# Fitting a nanobody to a colicin D immunity domain

How do you grip a surface that is both greasy and charged? Our target, a colicin D immunity protein domain-containing protein from Opitutus sp. ER46, offers helices where hydrophobic side chains sit beside basic ones, next to an acidic loop. A binder has to cover the nonpolar parts without stranding polar groups away from water.

The target sequence, possibly one domain of the protein: MSRPLGILEEGKMKKIHKDCIKKYIELIGQYDSGDIDASAFEVLYIRKFKRESIDLPKDVFEELDRLFGDVDAYSPDDRDRVIGSIDEGALRMSAKRTLSALRLVCGIT

The starting nanobody: DVQLVESGGGLVQPGGSLRLSCAASESDFSKRTMAWYRQGPGEQRELVAVIQDVTTIGYADSVKGRFTISRDNAKNMVYLLMSNLRPEDTAVYYCNRMRNSPWGQGTQVTVSS

The two are predicted to dock like this:
């Protein structure tokens, strides 16, 4: 069940939050467009999210955390998959979902 | 079309260090995410390190704390400083700008006593 993002209106969100979210949009967008591969996306996203120091709005944080879980569960080799891992098709769909949600928050369509 | 030339490989003892270099001819080099990959004998090519800018860097778990990727945009260069090398680091190392860019010849690193 999709959950609407909070009642944050464009123009009322703090600039520091918008700037932070745009950095995630840039990174996730590079993966979505094929500019970087899944391995590069994995290492960049995990490090970026783990080092995040900005206290983001709850709905935004939850969406980024959900994607972090999928990135962490991603396995590039079908022969090495374990219970709870996901393939690249699932990762790409998860990233696209997060990208769409973040773009809506920042008024990017 | 991008041309990437890898160099700096060689034979080194375990615990040793090497610095790999990648020369790029691309005119918009500073805007490109660059990466080092490696392929060991009988293995698939794997990501080693990736750099978008000086603050957006990632490493494979197997090389964290031992390898450092860096770039010099004024010289169109990407570097990989490899320290505390292990036999399992033996591979051909490739620099690549992704986006389905062609692979170069690579540079051989051999870690053996």
């Amino acid at each position: 069940m999709s959950r609407p993002l909070g009642i944050l209106e464009e123009g009322k969100m703090k600039k520091i939050h918008k700037d932070c979210i745009k950095k995630y949009i840039e990174l996730i967008g590079q993966y979505d467009s094929g500019d970087i591969d899944a391995s590069a996306f994995e290492v960049l996203y995990i490090r970026k999210f783990k080092r995040e120091s900005i206290d983001l709005p709850k709905d935004v944080f939850e969406e980024l955390d959900r994607l972090f879980g999928d990135v962490d569960a991603y396995s590039p080799d079908d022969r090495d998959r374990v219970i709870g891992s996901i393939d690249e098709g699932a990762l790409r769909m998860s990233a696209k979902r997060t990208l769409s949600a973040l773009r809506l928050v920042c008024g990017i369509t | 079309d991008v041309q990437l030339v890898e160099s700096g490989g060689g034979l080194v003892q375990p615990g040793g260090s090497l610095r790999l270099s990648c020369a790029a001819s691309e005119s918009d080099f500073s805007k490109r995410t660059m990466a080092w990959y490696r392929q060991g004998p009988g293995e698939q090519r794997e990501l080693v390190a990736v750099i978008q800018d000086v603050t957006t860097i990632g490493y494979a778990d197997s090389v964290k704390g031992r390898f450092t990727i860096s770039r010099d945009n004024a010289k169109n260069m990407v570097y990989l400083l490899m320290s505390n090398l292990r036999p399992e680091d033996t591979a051909v190392y490739y620099c690549n700008r992704m986006r389905n860019s062609p692979w170069g010849q690579g540079t051989q690193v051999t870690v053996s006593s």

Numbering runs sequentially along each chain, with no antibody scheme. All structures and binding outcomes here are computed, and none has been measured.

At the start, the nanobody's CDR1 residue T33 rests on target I36, while framework Y37 hydrogen-bonds to target D37 and framework L47 covers target S39, A40 and V43. CDR2 lies along the helices, and CDR3 meets the acidic loop. Each design is built on the current lead, the best so far, and compared with it.

## V50→T

What does a hydroxyl do at CDR2 position 50? V50→T is predicted to be deleterious. Valine sits against target A40 and L44, whereas the threonine design has no reliable placement. The two side chains are similar in shape, so burying a polar group is a plausible cost.

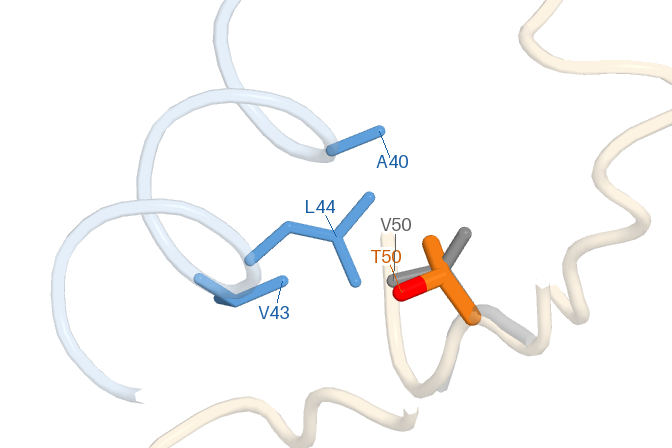
V50→T overlaid on the earlier pose near target A40, V43 and L44, with the old side chain gray, the new one orange and target residues blue. These views use one predicted model apiece and draw its polar contacts as dashes; the text follows the consensus of the predictions, so the two can differ.

## Y59→I

How does isoleucine compare with tyrosine at the end of CDR2? Y59→I is predicted to bind far worse. The tyrosine only grazes target V43, yet its replacement leaves the binding mode uncertain. So light a contact doesn't explain the loss; the ring may support the nanobody's own structure.

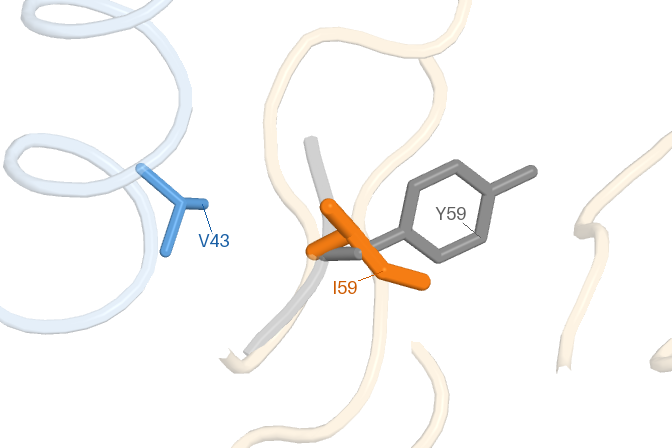
Y59→I overlaid on the earlier pose beside target V43.

## V50→A and T56→V

What if CDR2 takes alanine and valine? V50→A with T56→V is predicted to be neutral, so the lead stays. The nanobody docks differently, however. A50 leaves target A40 and L44 and just brushes I83, while V56 lacks threonine's faint contact with L44. This tie says little about alanine in the original pose.

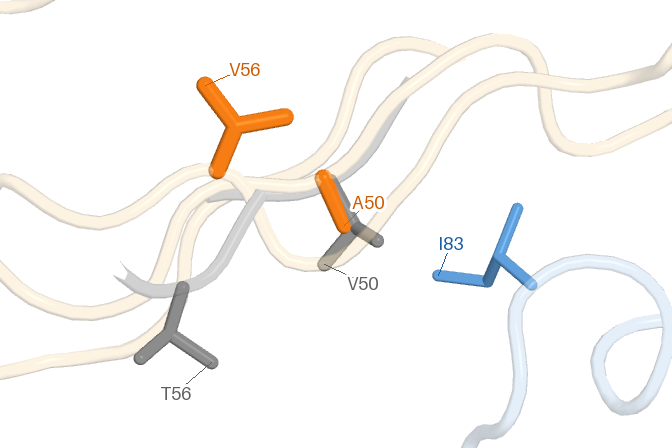
V50→A and T56→V near target I83, with the old binder overlaid on the new pose.

## D28→N and I57→N

How does asparagine fare in CDR1 and CDR2? With D28→N and I57→N, predicted binding is much weaker. D28 has no stable target contact, while I57 shares a backbone hydrogen bond with target R47. The variant cannot be placed reliably, and neither mutation can be blamed individually.

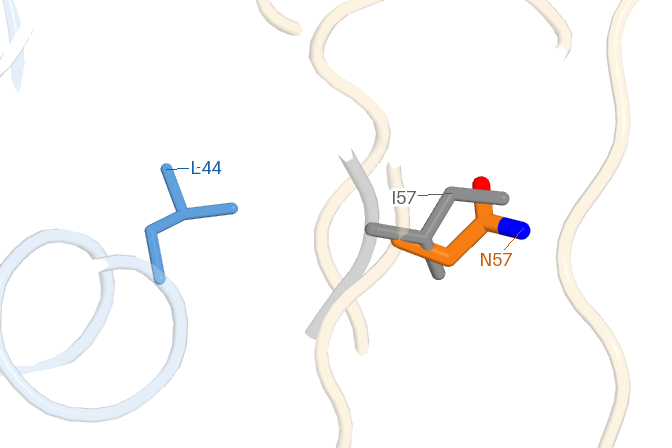
I57→N overlaid on the earlier pose near target L44.

## R99→P

What happens with proline in CDR3? R99→P is predicted to be beneficial and becomes the current lead. Arginine forms a salt bridge with target D35; proline stays against D35 without one, and the nanobody's L47 loses touch with target A40. These contacts don't explain the gain. Perhaps proline stiffens the loop, and an exposed salt bridge is worth little in water.

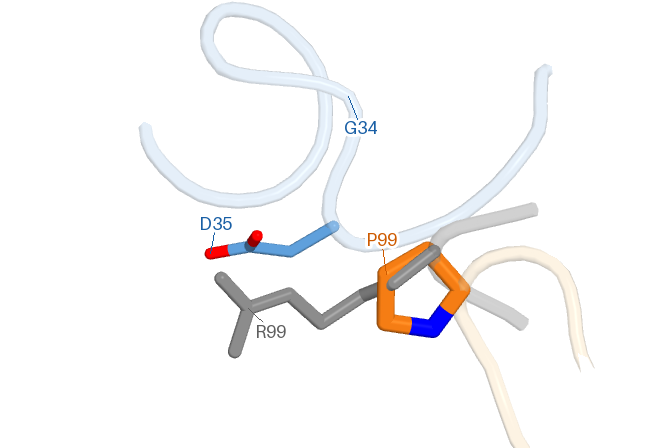
R99→P beside target G34 and D35.

## T56→N and I57→P

And asparagine with proline in CDR2? T56→N with I57→P is predicted to bind better, and both carry forward. P57 rests against target R47 in place of the backbone hydrogen bond. N56 skims target L27 and K48 as well as L44.

Elsewhere, the nanobody's T33 gains a hydrogen bond to target Q30, and Q52 settles against L27 and Q30. Its Y37 releases target D37, and its L47 releases V43. The pair may help by reseating the loop.

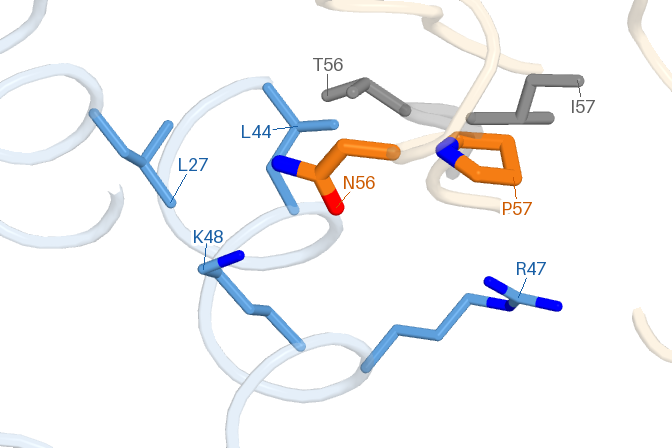
T56→N and I57→P with target L27, L44, R47 and K48.

## T33→L and G58→Q

What comes of larger side chains in CDR1 and CDR2? T33→L with G58→Q is predicted to be very harmful, with no dependable pose emerging. Leucine cannot make threonine's side-chain hydrogen bond to target Q30. Glutamine adds bulk where glycine lies close to target V43, L44 and R47. Either could be responsible.

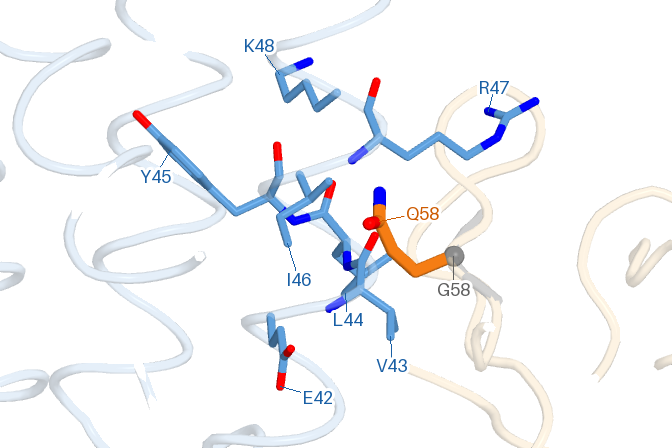
G58→Q overlaid on the earlier pose along target E42 through K48.

## P57→F and M98→S

How do a CDR2 phenylalanine and a CDR3 serine fare together? Predicted binding is stronger with P57→F and M98→S, making this the current lead. F57 keeps the contact with target R47 and restores the backbone hydrogen bond; aromatic rings are generally good partners for arginine. S98 trades methionine's contacts with target I36 and A40 for contact with D35 and a hydrogen bond to the G34 backbone.

The nanobody's Y37 also regains target D37 and V50 reaches V43, though Q52 loses L27 and Q30. This comparison cannot divide the credit.

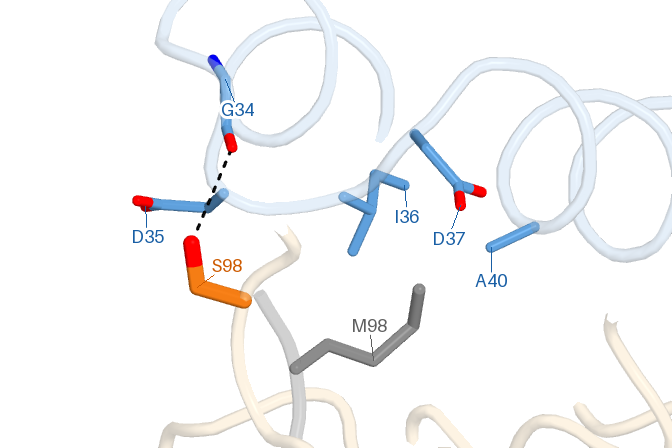
M98→S near target G34, D35, I36, D37 and A40.

## Q52→V

Does polarity matter at CDR2 position 52? Q52→V is predicted to be harmless but no improvement, so glutamine stays. Both side chains lean on target L44. The nanobody's L47 regains target V43, while N56 loses L44 and F57 loses its hydrogen bond to R47. These changes may cancel out.

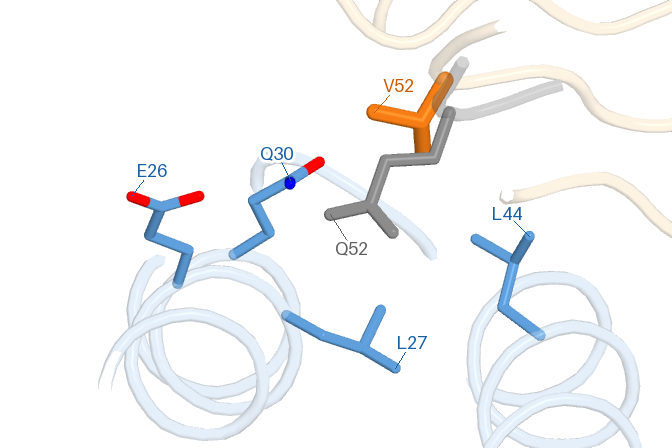
Q52→V among target E26, L27, Q30 and L44.

## N56→Y and F57→D

What do tyrosine and aspartate bring to CDR2? N56→Y with F57→D is predicted to be strongly deleterious. Like asparagine, Y56 hydrogen-bonds to the target's L44 backbone, and it also reaches R47 and K48. D57 replaces the ring's contact with a salt bridge to R47, while S98 slips off target D35. The richer contacts don't account for the loss, though stripping water from aspartate may cost more than the bridge returns.

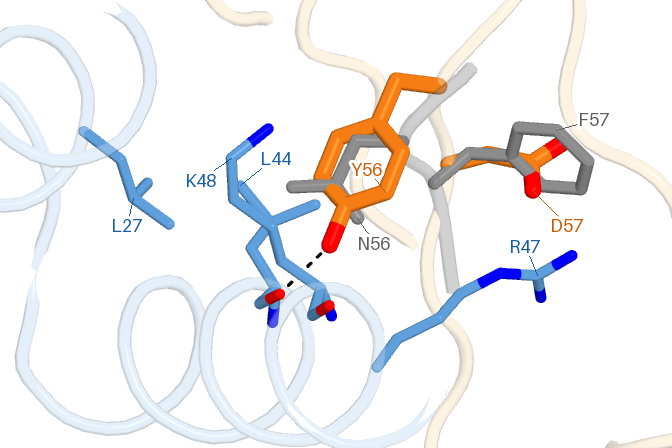
N56→Y and F57→D with target L27, L44, R47 and K48.

## F57→V and R97→K

What about valine in CDR2 and lysine in CDR3? F57→V with R97→K is predicted to bind worse. Either basic residue only brushes target D35. V57 keeps the backbone hydrogen bond to target R47 but no longer nestles against it, and V50 and N56 lose some hydrophobic contact. The missing ring is a likely cause, although it isn't isolated.

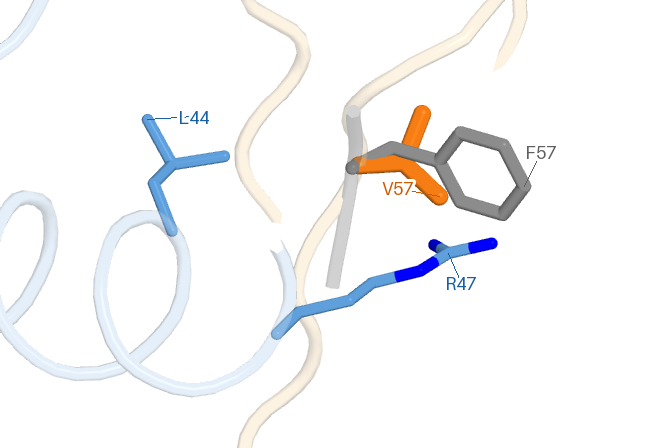
F57→V near target L44 and R47.

## G58→S

How does serine do at CDR2 position 58? G58→S is predicted to bind much worse. Glycine skims target V43 and L44; serine presses on V43, and the nanobody's V50 loses that contact. Together with the glutamine design, this suggests that the position lacks room for a side chain or needs glycine's backbone freedom.

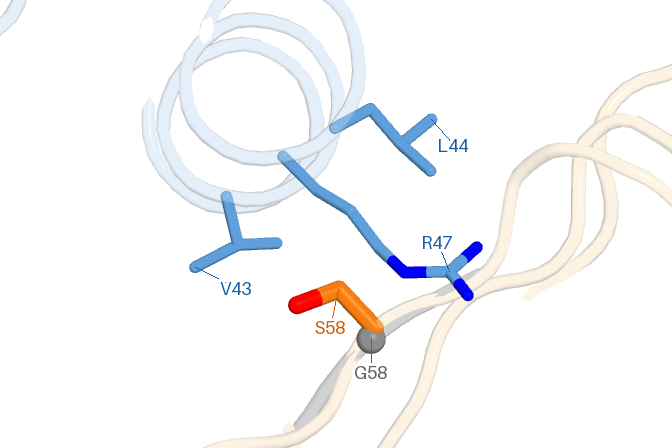
G58→S beside target V43, L44 and R47.

## Q52→E and T55→E

What follows from putting glutamates in CDR2? Q52→E with T55→E is predicted to be helpful and becomes the current lead. E52 keeps the contact with target L44, adds L27 and hydrogen-bonds to Q30. E55 preserves threonine's backbone hydrogen bond to target R47. Negative charge may suit this basic stretch of helix, but no new salt bridge appears, and neither mutation is tested alone.

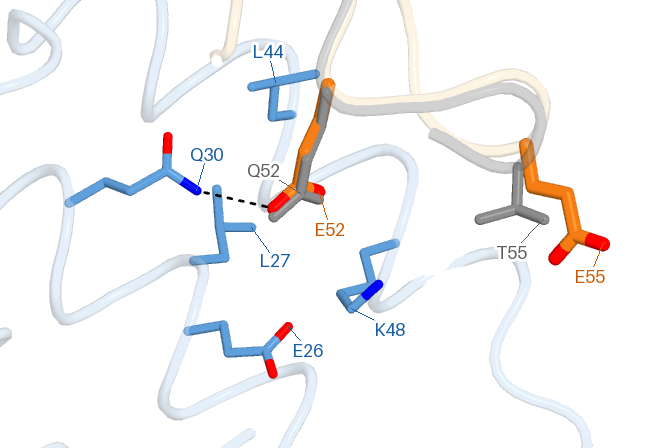
Q52→E and T55→E with target E26, L27, Q30, L44 and K48.

## V50→P and E55→S

How does CDR2 respond to proline and serine? Predicted binding is far weaker with V50→P and E55→S, and the pose becomes uncertain. In the lead, V50 covers target A40, V43 and L44, and E55 has its backbone bond to R47. Proline may distort the strand at position 50, though losing the charge at 55 could contribute.

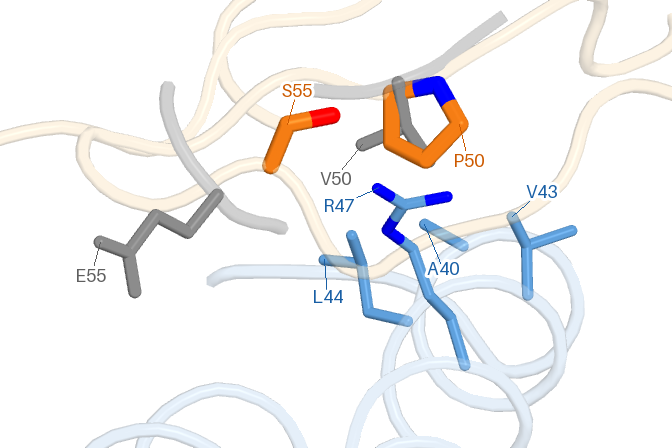
V50→P and E55→S overlaid on the earlier pose near target A40, V43, L44 and R47.

## R32→Y and E55→D

What about tyrosine in CDR1 and a shorter acid in CDR2? R32→Y with E55→D is predicted to be neutral, leaving the lead unchanged. Neither residue at 32 engages the target consistently. D55 keeps both the charge and the backbone bond to target R47, so side-chain length seems unimportant here.

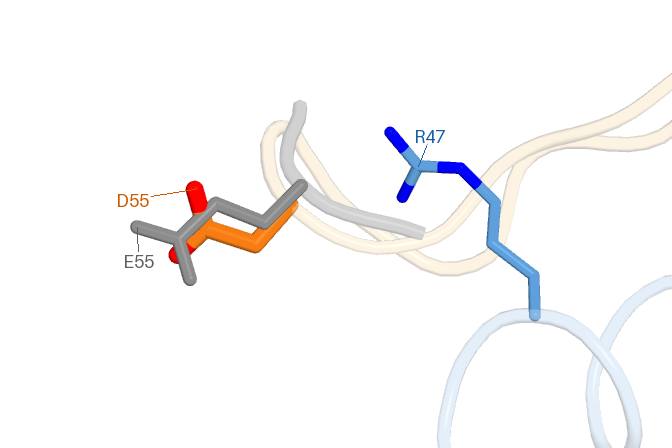
E55→D beside target R47.

## S98→G and P99→G

What do glycines do in CDR3? S98→G with P99→G is predicted to bind about as well, and is not carried forward. In the lead, S98 touches target D35 and P99 now rests on I36 and D37; the glycines merely graze that loop. The nanobody's L47 and V50 also lose target A40.

CDR1 may compensate, as R32 gains a salt bridge to target D35 and T33 a backbone bond to Q30. Proline's stiffness appears dispensable in this setting.

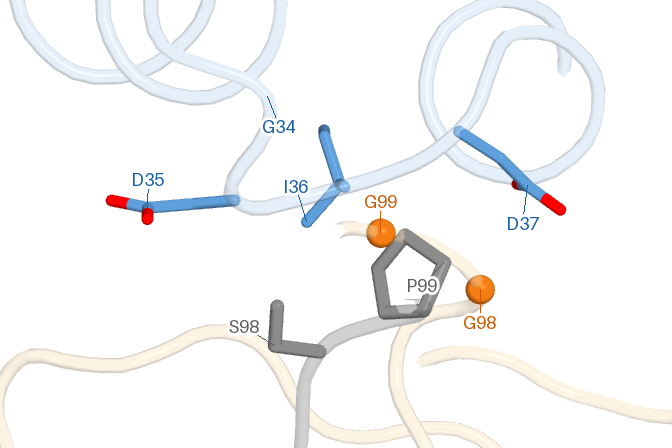
S98→G and P99→G along target G34, D35, I36 and D37.

## S98→M

What if methionine returns to CDR3? S98→M is predicted to be very harmful. It leaves target D35 and recovers I36 and A40, but hydrogen bonds disappear between the nanobody's T33 and target Q30, and between N56 and the L44 backbone. E52 also loses L44. Since serine and glycine are both accommodated, methionine's bulk probably shifts the binder. This single mutation suggests serine contributed to the earlier paired gain.

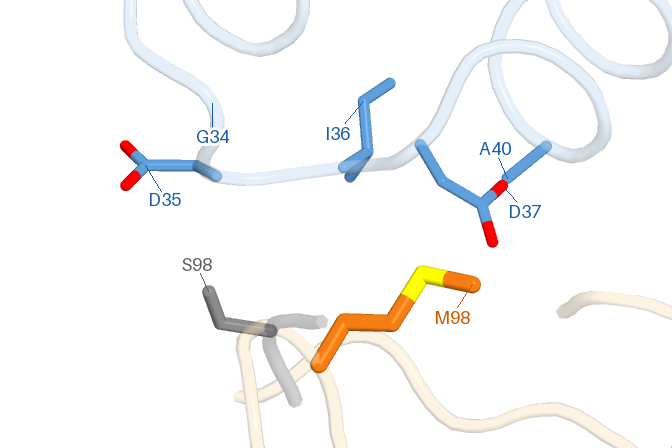
S98→M near target G34, D35, I36, D37 and A40.

## N56→W and F57→W

How do tryptophans fare in CDR2? N56→W with F57→W is predicted to bind far worse. W56 lies against target K48, giving up asparagine's contact and hydrogen bond with L44. W57 still touches target R47 but loses the backbone bond, and V50 loses V43. Together, the large rings may keep the loop from seating.

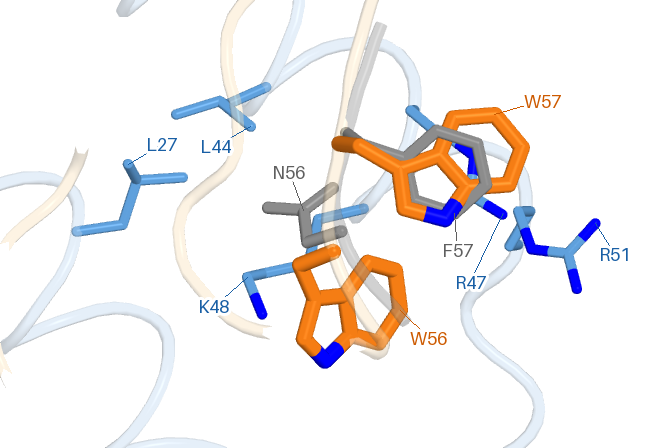
N56→W and F57→W with target L27, L44, R47, K48 and R51.

## The best design

The overall best is the lead established by Q52→E and T55→E. It also carries T56→N, I57→F, M98→S and R99→P relative to the start, and is predicted to bind far better, with a confidently modelled interface.

Its sequence: DVQLVESGGGLVQPGGSLRLSCAASESDFSKRTMAWYRQGPGEQRELVAVIEDVENFGYADSVKGRFTISRDNAKNMVYLLMSNLRPEDTAVYYCNRSPNSPWGQGTQVTVSS

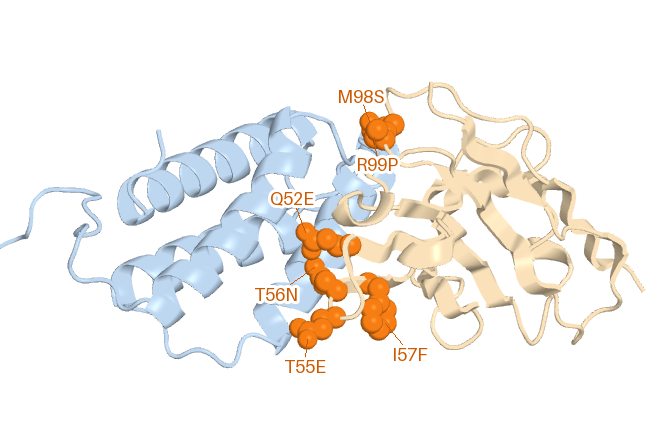
The final complex, with the target pale blue, the nanobody pale orange and side chains that differ from the start as orange spheres.

## What this target wants

Along the helices, the predictions favor a close-fitting CDR2. Nonpolar V50 covers target A40, V43 and L44, with glycine kept at 58 and tyrosine at 59. N56 hydrogen-bonds to the target's L44 backbone, and F57 lies against R47. Acids at 52 and 55 are favored as a pair, although valine matches glutamine at 52.

At the acidic loop, the predictions favor compact residues at 98 and 99, with N100 hydrogen-bonding to the target's G34 backbone. The nanobody's T33, Y37 and L47 complete the interface, meeting target Q30 and I36, D37, and S39 and A40, respectively.

The predictions argue against threonine at 50, a side chain at 58 and methionine at 98. From paired mutations, they also caution against proline at 50, large rings at 56 and replacing F57. Salt bridges offer no guarantee: here, predicted binding seems to depend more on how well the whole surface seats.